Minibinder design against a Halarchaeum heavy-metal-associated domain

The chemical problem at this site is to cover exposed nonpolar side chains while satisfying charges of both signs. The target, a heavy-metal-associated domain-containing protein from Halarchaeum, presents a largely helical surface with a tryptophan, a row of arginines and several acidic residues.

Target sequence: MSYTSSRDDAAYERFELSVAGLEAAEESRVAQRVERAPGVREVRPDAAAGVVTLVAEGEVAVGDAEWILETAGYPVE

Starting minibinder, 74 residues: SLENDIVGYPRFFEDENGEHYARLRVYREYEDGEDELLAFVLLPIEKVNSVEEYKEVRKELFELFLEIKEEVLQ

Predicted complex (target, then binder):
Amino acid sequence: MSYTSSRDDAAYERFELSVAGLEAAEESRVAQRVERAPGVREVRPDAAAGVVTLVAEGEVAVGDAEWILETAGYPVE
Amino acid sequence: SLENDIVGYPRFFEDENGEHYARLRVYREYEDGEDELLAFVLLPIEKVNSVEEYKEVRKELFELFLEIKEEVLQ
Repeated sequence: MSYTSSRDDAAYERFELSVAGLEAAEESRVAQRVERAPGVREVRPDAAAGVVTLVAEGEVAVGDAEWILETAGYPVE
Repeated sequence: SLENDIVGYPRFFEDENGEHYARLRVYREYEDGEDELLAFVLLPIEKVNSVEEYKEVRKELFELFLEIKEEVLQ
């Protein structure tokens, strides 16, 4: 069942962020923190690749995710 | 042992009256407990029309976050 608010699938895009310092043991907690950003739906951290993949409403939501990553100690490259 | 993770969460929004805000919530987060809200900042802003303008506001919020974190850790 699709959700028909401002967060439906037609409004979301996939983004990939290169991050520094992410360890595999931290992936779950990082995802929990980034998912709190408004307009972010899905977060898939991959420490081995040094990336965090997002499904988000657009570049503003991505900017909020980047801000959270920076404050949590993971600079976005 | 205790874990004292201090994390900030920004949000940009327009209220029902058309006023624009940048909001910052700062928490002390615990692995197995309720997170503690340490600070709440609501900053009135002008309408933001570009990603670059959001970046400027985010930079201001980040500096405020660092000040709050420093005060809490004293």

All structures and outcomes here are computed, with each verdict resting on the score of a predicted interface and not on an experiment. Each round alters the reference, meaning the best design so far, and its changes are carried forward only if it scores higher.

Round 1. N4R/D35E changes binder Asn4, in a loop, and Asp35, in the third strand, neither of which has a steady target contact. Predicted binding is stronger, and this becomes the reference. Arg4 forms a salt bridge with target Glu26, hydrogen-bonds to the backbone of Gly21 and Gly73, makes a backbone hydrogen bond with Arg33 and rests against Tyr74. Glu35 pairs with target Arg36. Longer side chains probably bring these partners within reach, although this round cannot divide the credit.

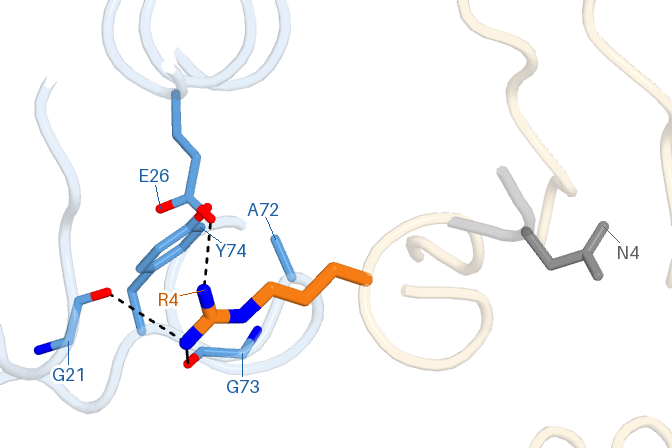
N4R near target Gly21, Glu26, Gly73 and Tyr74 (blue), with the old side chain gray, the new one orange and the old binder laid onto the new pose. Only one of the repeated predictions is pictured each time, with dashes for its possible hydrogen bonds; the description keeps to bonds found in a majority of the models.

Round 2. V7L/F12M alters the binder's first strand, where Val7 lies against target Arg33 and Ala72, and Phe12 grazes Asp64. The variant scores below the reference. Leu7 keeps both partners and Met12 has none, while the backbone hydrogen bond from binder Gly8 to target Thr71 and some Arg4 and Tyr9 contacts disappear. The larger leucine may displace the strand, but its effect is not isolated.

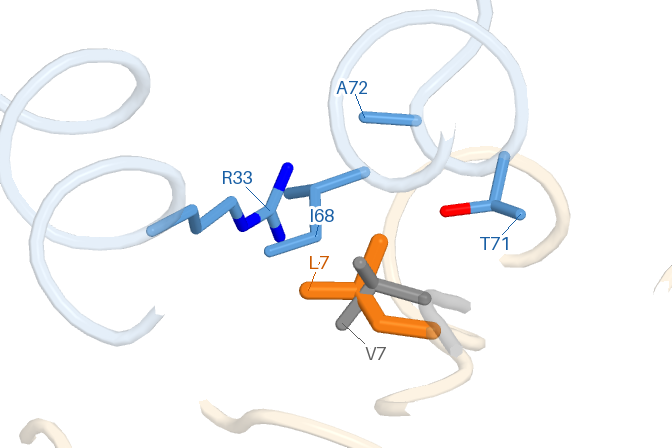
V7L with target Arg33, Ile68, Thr71 and Ala72.

Round 3. E29D shortens binder Glu29, a second-strand residue with salt bridges to target Arg33 and Arg36 and a backbone hydrogen bond to target Arg29. The result is far superior by the score and is kept. Asp29 retains only the Arg33 bridge, so the contacts do not explain the gain. Possibly a shorter, less flexible acid fits better beside the arginines.

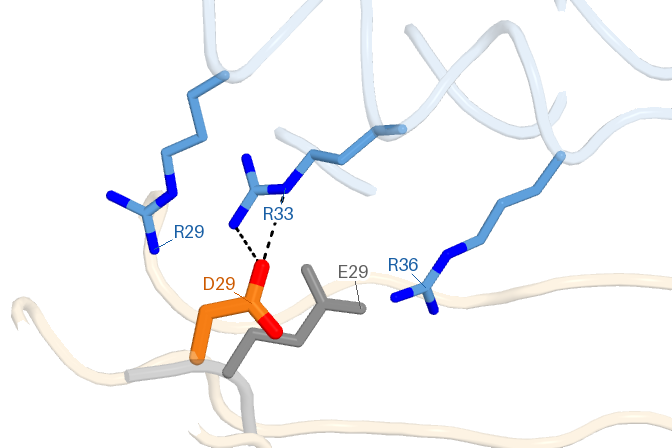
E29D with target Arg29, Arg33 and Arg36.

Round 4. V7I adds a carbon to binder Val7, which touches target Arg33 and Ala72. Predicted binding is much weaker. Ile7 meets the same residues, so no lost partner accounts for the drop. Taken with the leucine variant, this suggests little room beyond valine.

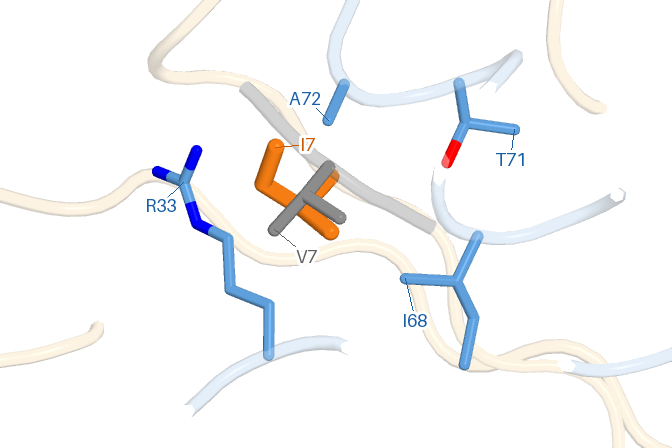
V7I with target Arg33, Ile68, Thr71 and Ala72.

Round 5. V7T/R58H changes that same valine along with Arg58 in the binder helix, which pairs with target Asp64, lies against Gly63 and Trp67 and has a backbone hydrogen bond to the latter. The pair scores far below the reference. Thr7 loses Arg33, and His58 keeps its neighbors but trades the salt bridge for a hydrogen bond. Added polarity at position 7, lost charge at 58, or both could be responsible.

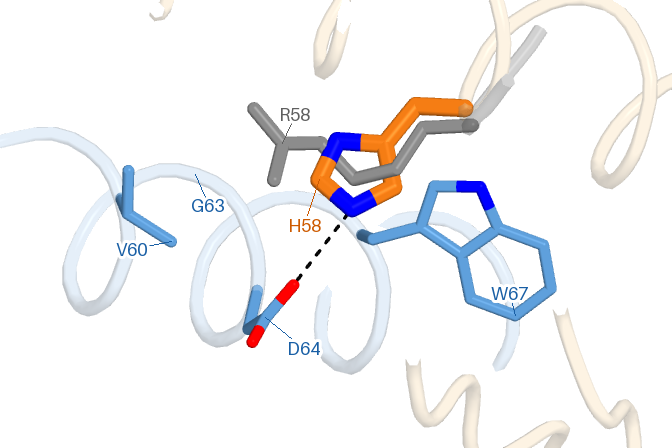
R58H with target Val60, Gly63, Asp64 and Trp67.

Round 6. L24V/D29E acts on the binder's second strand, where Leu24 contacts target Trp67 and Asp29 pairs with Arg33. By the score it is far inferior. Val24 only brushes the tryptophan, while Glu29 keeps the salt bridge. Because D29E undoes round 3, the longer acid is the likelier cause, though valine may contribute.

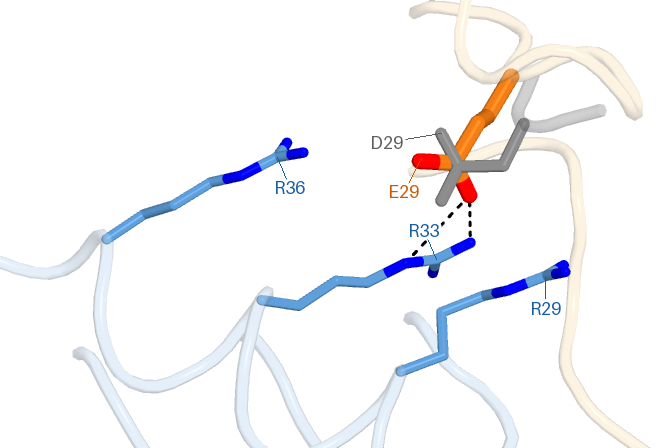
D29E with target Arg29, Arg33 and Arg36.

Round 7. V51K/R58K puts lysines in the binder helix at Val51, in faint contact with target Glu59 and Val60, and at Arg58, the partner of Asp64 and Trp67. Predicted binding is weaker. Lys51 gains a salt bridge to Glu59 and Lys58 preserves the one to Asp64, so charge pairing does not explain the loss. Arginine's flat guanidinium group may suit the surface beside Trp67 better than an amine does, but Lys51 could also be at fault.

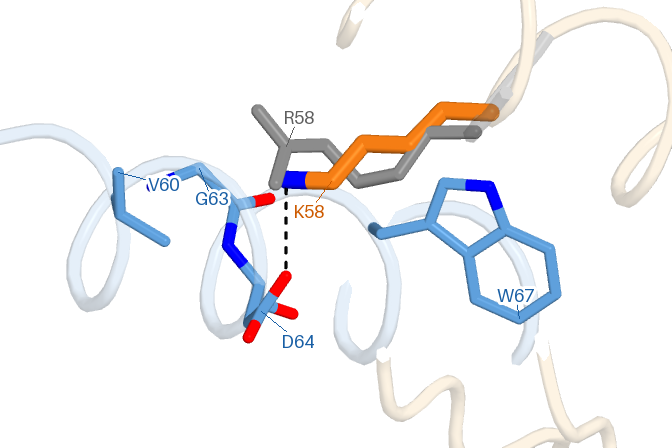
R58K with target Val60, Gly63, Asp64 and Trp67.

Round 8. R4N restores asparagine in place of binder Arg4, which engages target Gly21, Glu26, Arg33, Gly73 and Tyr74. It scores far below the reference. Asn4 holds none of these contacts. This single change shows that Arg4 matters in its own right, probably by tying the binder loop to the target's loops.

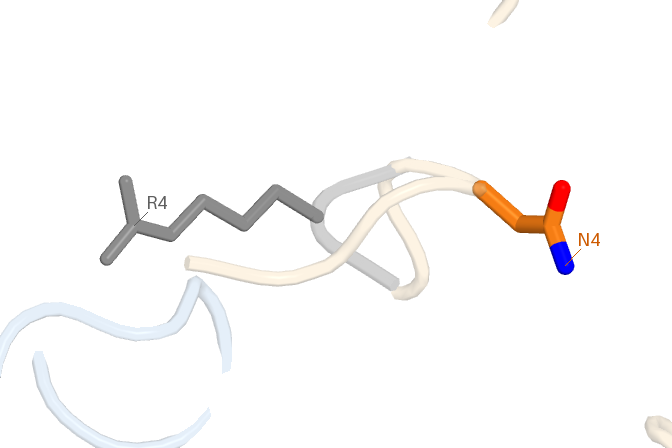
R4N with the old binder laid onto the new pose and no target residue close enough to draw.

Round 9. Y9P/F62V replaces two binder aromatics: first-strand Tyr9, against target Arg33, Arg36 and Ile68, and helical Phe62, against Trp67, Glu70 and Thr71. The variant is far inferior by the score. It cannot be placed reliably on the target, so its contacts are unknown. Proline may disrupt the strand, and both changes remove broad packing surfaces.

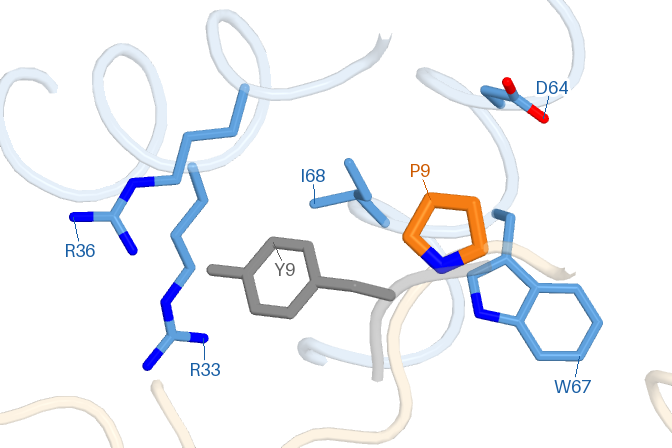
Y9P with target Arg33, Arg36, Asp64, Trp67 and Ile68.

Round 10. G8I adds a side chain to binder Gly8, a first-strand residue with a backbone hydrogen bond to target Thr71. Predicted binding is far weaker, and the modelled arrangement is uncertain. Glycine probably permits a close approach that a branched side chain obstructs.

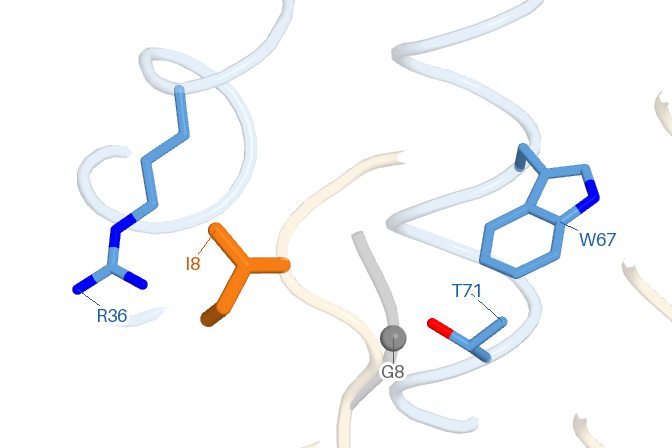
G8I laid onto the earlier design's pose, with target Arg36, Trp67 and Thr71.

Round 11. E35R reverses the charge of binder Glu35, the salt-bridge partner of target Arg36. The design scores well below the reference. Arg35 still touches Arg36, but like charges now sit together, and repulsion in place of attraction is the likely cost.

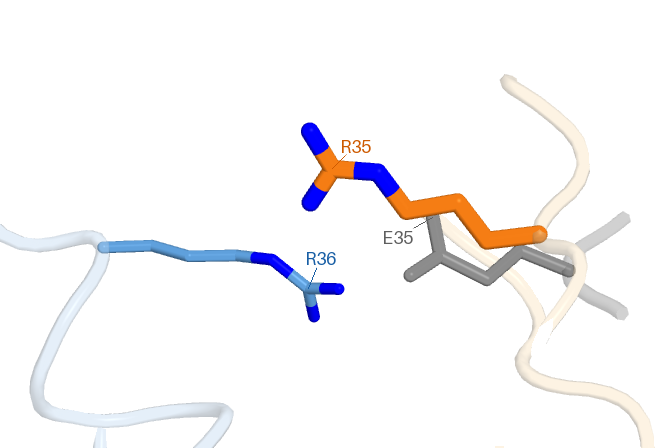
E35R with target Arg36.

Round 12. R4Y substitutes tyrosine for binder Arg4, which reaches target Glu26 and the neighboring loops. The outcome is greatly inferior by the score. Tyr4 finds no lasting partner. As with asparagine, a neutral side chain seems unable to replace arginine's combination of reach, charge and hydrogen-bond donors.

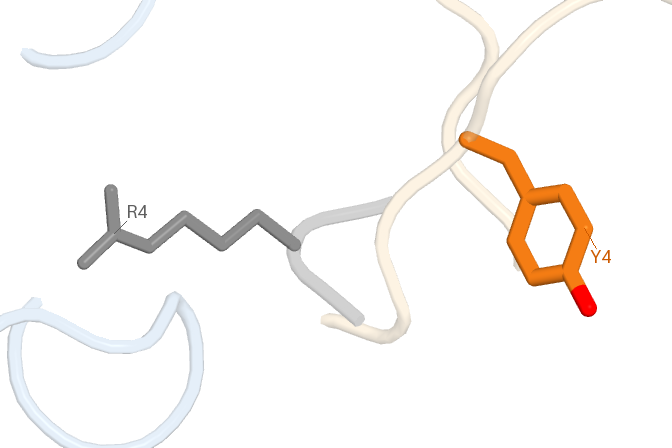
R4Y with the old binder laid onto the new pose and no target residue near enough to show.

Round 13. L24A/V72I changes binder Leu24, which touches target Trp67, and Val72, a helix residue with no steady contact. Predicted binding is stronger, and both changes enter the reference. Ala24 still meets Trp67, and Ile72 stays off the target. Elsewhere, binder Asp5 pairs with target Arg29, and binder Lys69 hydrogen-bonds to the Thr71 backbone. The binder may settle slightly differently, but neither change can be credited alone.

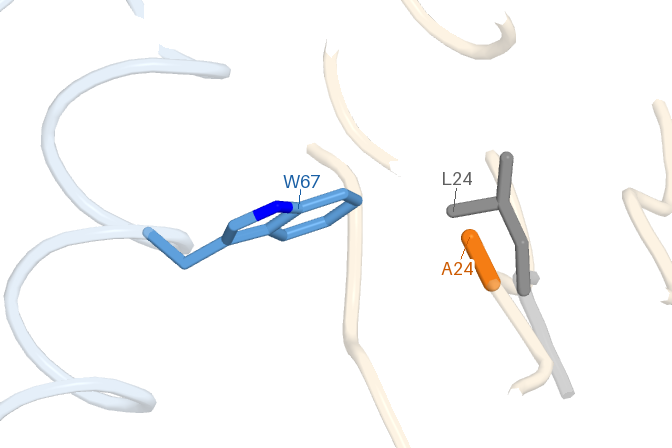
L24A with target Trp67.

Round 14. R25S/K59E replaces binder Arg25 in the second strand and Lys59 in the helix, neither in steady contact with the target. It scores far below the reference, and no dependable binding geometry emerges. The shift toward negative charge might disturb the binder's fold or its approach to the target's acidic patch.

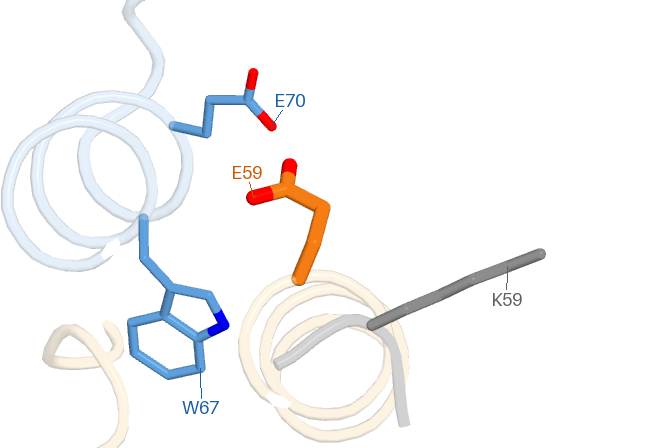
K59E laid onto the earlier design's pose, with target Trp67 and Glu70.

Round 15. K59E/L64I changes Lys59 and Leu64 of the binder helix, both without regular target partners. Predicted binding is much weaker, and the placement is again unreliable. K59E is common to this round and the previous one, making it the suspect, perhaps through repulsion from target Glu70, although it is not tested alone.

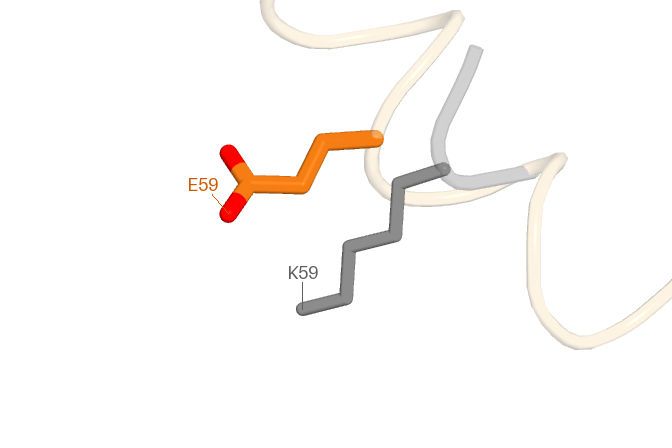
K59E, with no target residue close enough to draw.

Round 16. R25S/E34S puts serines at binder Arg25 and third-strand Glu34, neither of which holds a target contact. The variant is superior by the score and becomes the reference. Neither serine engages the target, so contacts leave the gain unexplained. The tolerance of Ser25 here further implicates K59E in round 14, though this pair also preserves the net charge.

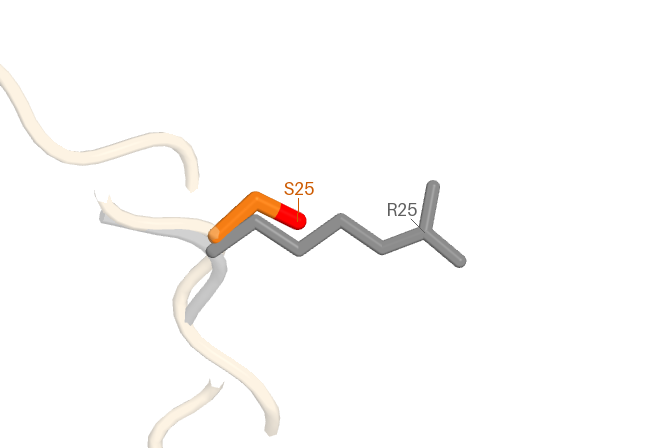
R25S, with no target residue near enough to show.

Round 17. D29H/V51Y changes binder Asp29, now paired with target Arg29 and Arg33, and Val51, which touches Glu59. It scores below the reference. His29 rests against Arg33 without either salt bridge, while Tyr51 covers Glu59 and Val60. Losing the acid plausibly outweighs any added packing, but the two effects are not separated.

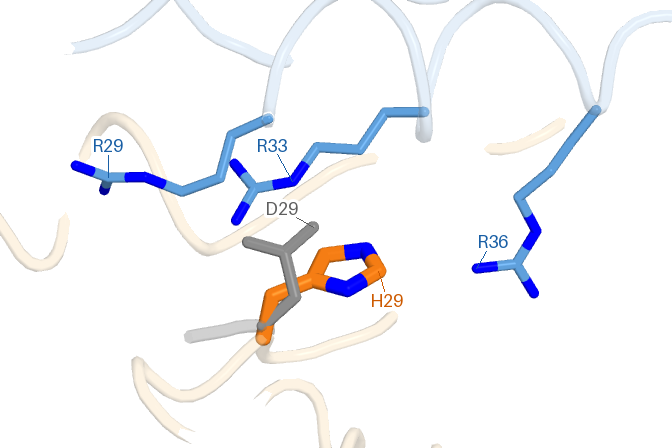
D29H with target Arg29, Arg33 and Arg36.

The best design comes from round 16 and carries N4R/L24A/R25S/E29D/E34S/D35E/V72I. Its predicted binding is far stronger than that of the starting design, and its interface is modelled with confidence.

Final sequence: SLERDIVGYPRFFEDENGEHYARASVYRDYEDGSEELLAFVLLPIEKVNSVEEYKEVRKELFELFLEIKEEILQ

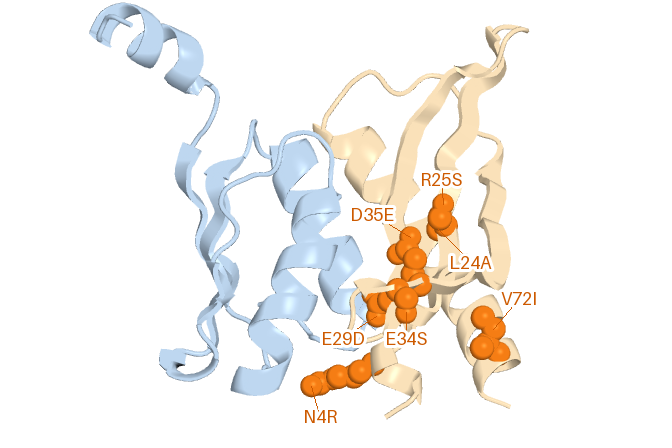
The final complex, with the target pale blue, the binder pale orange and the side chains that differ from the start as orange spheres.

Against this target, the predictions favor a nonpolar center bordered by matched charges. Binder Pro10, Ala24, Leu61, Phe62 and Phe65 surround target Trp67, and binder Tyr9 covers Ile68 and nearby arginines. Arginine is preferred at binder position 4, where it reaches target Glu26 and the loop backbones, and probably at 58, beside Asp64. The target's arginine row calls for acids, with aspartate at binder position 29 and glutamate at 35. The first strand does best with compact valine at 7 and glycine at 8.

The predictions disfavor extra bulk at 7 or 8, neutral replacements at 4 and positive charge at 35. On the evidence of paired changes only, they also argue against glutamate at binder position 59 and against removing the aromatics at 9 and 62.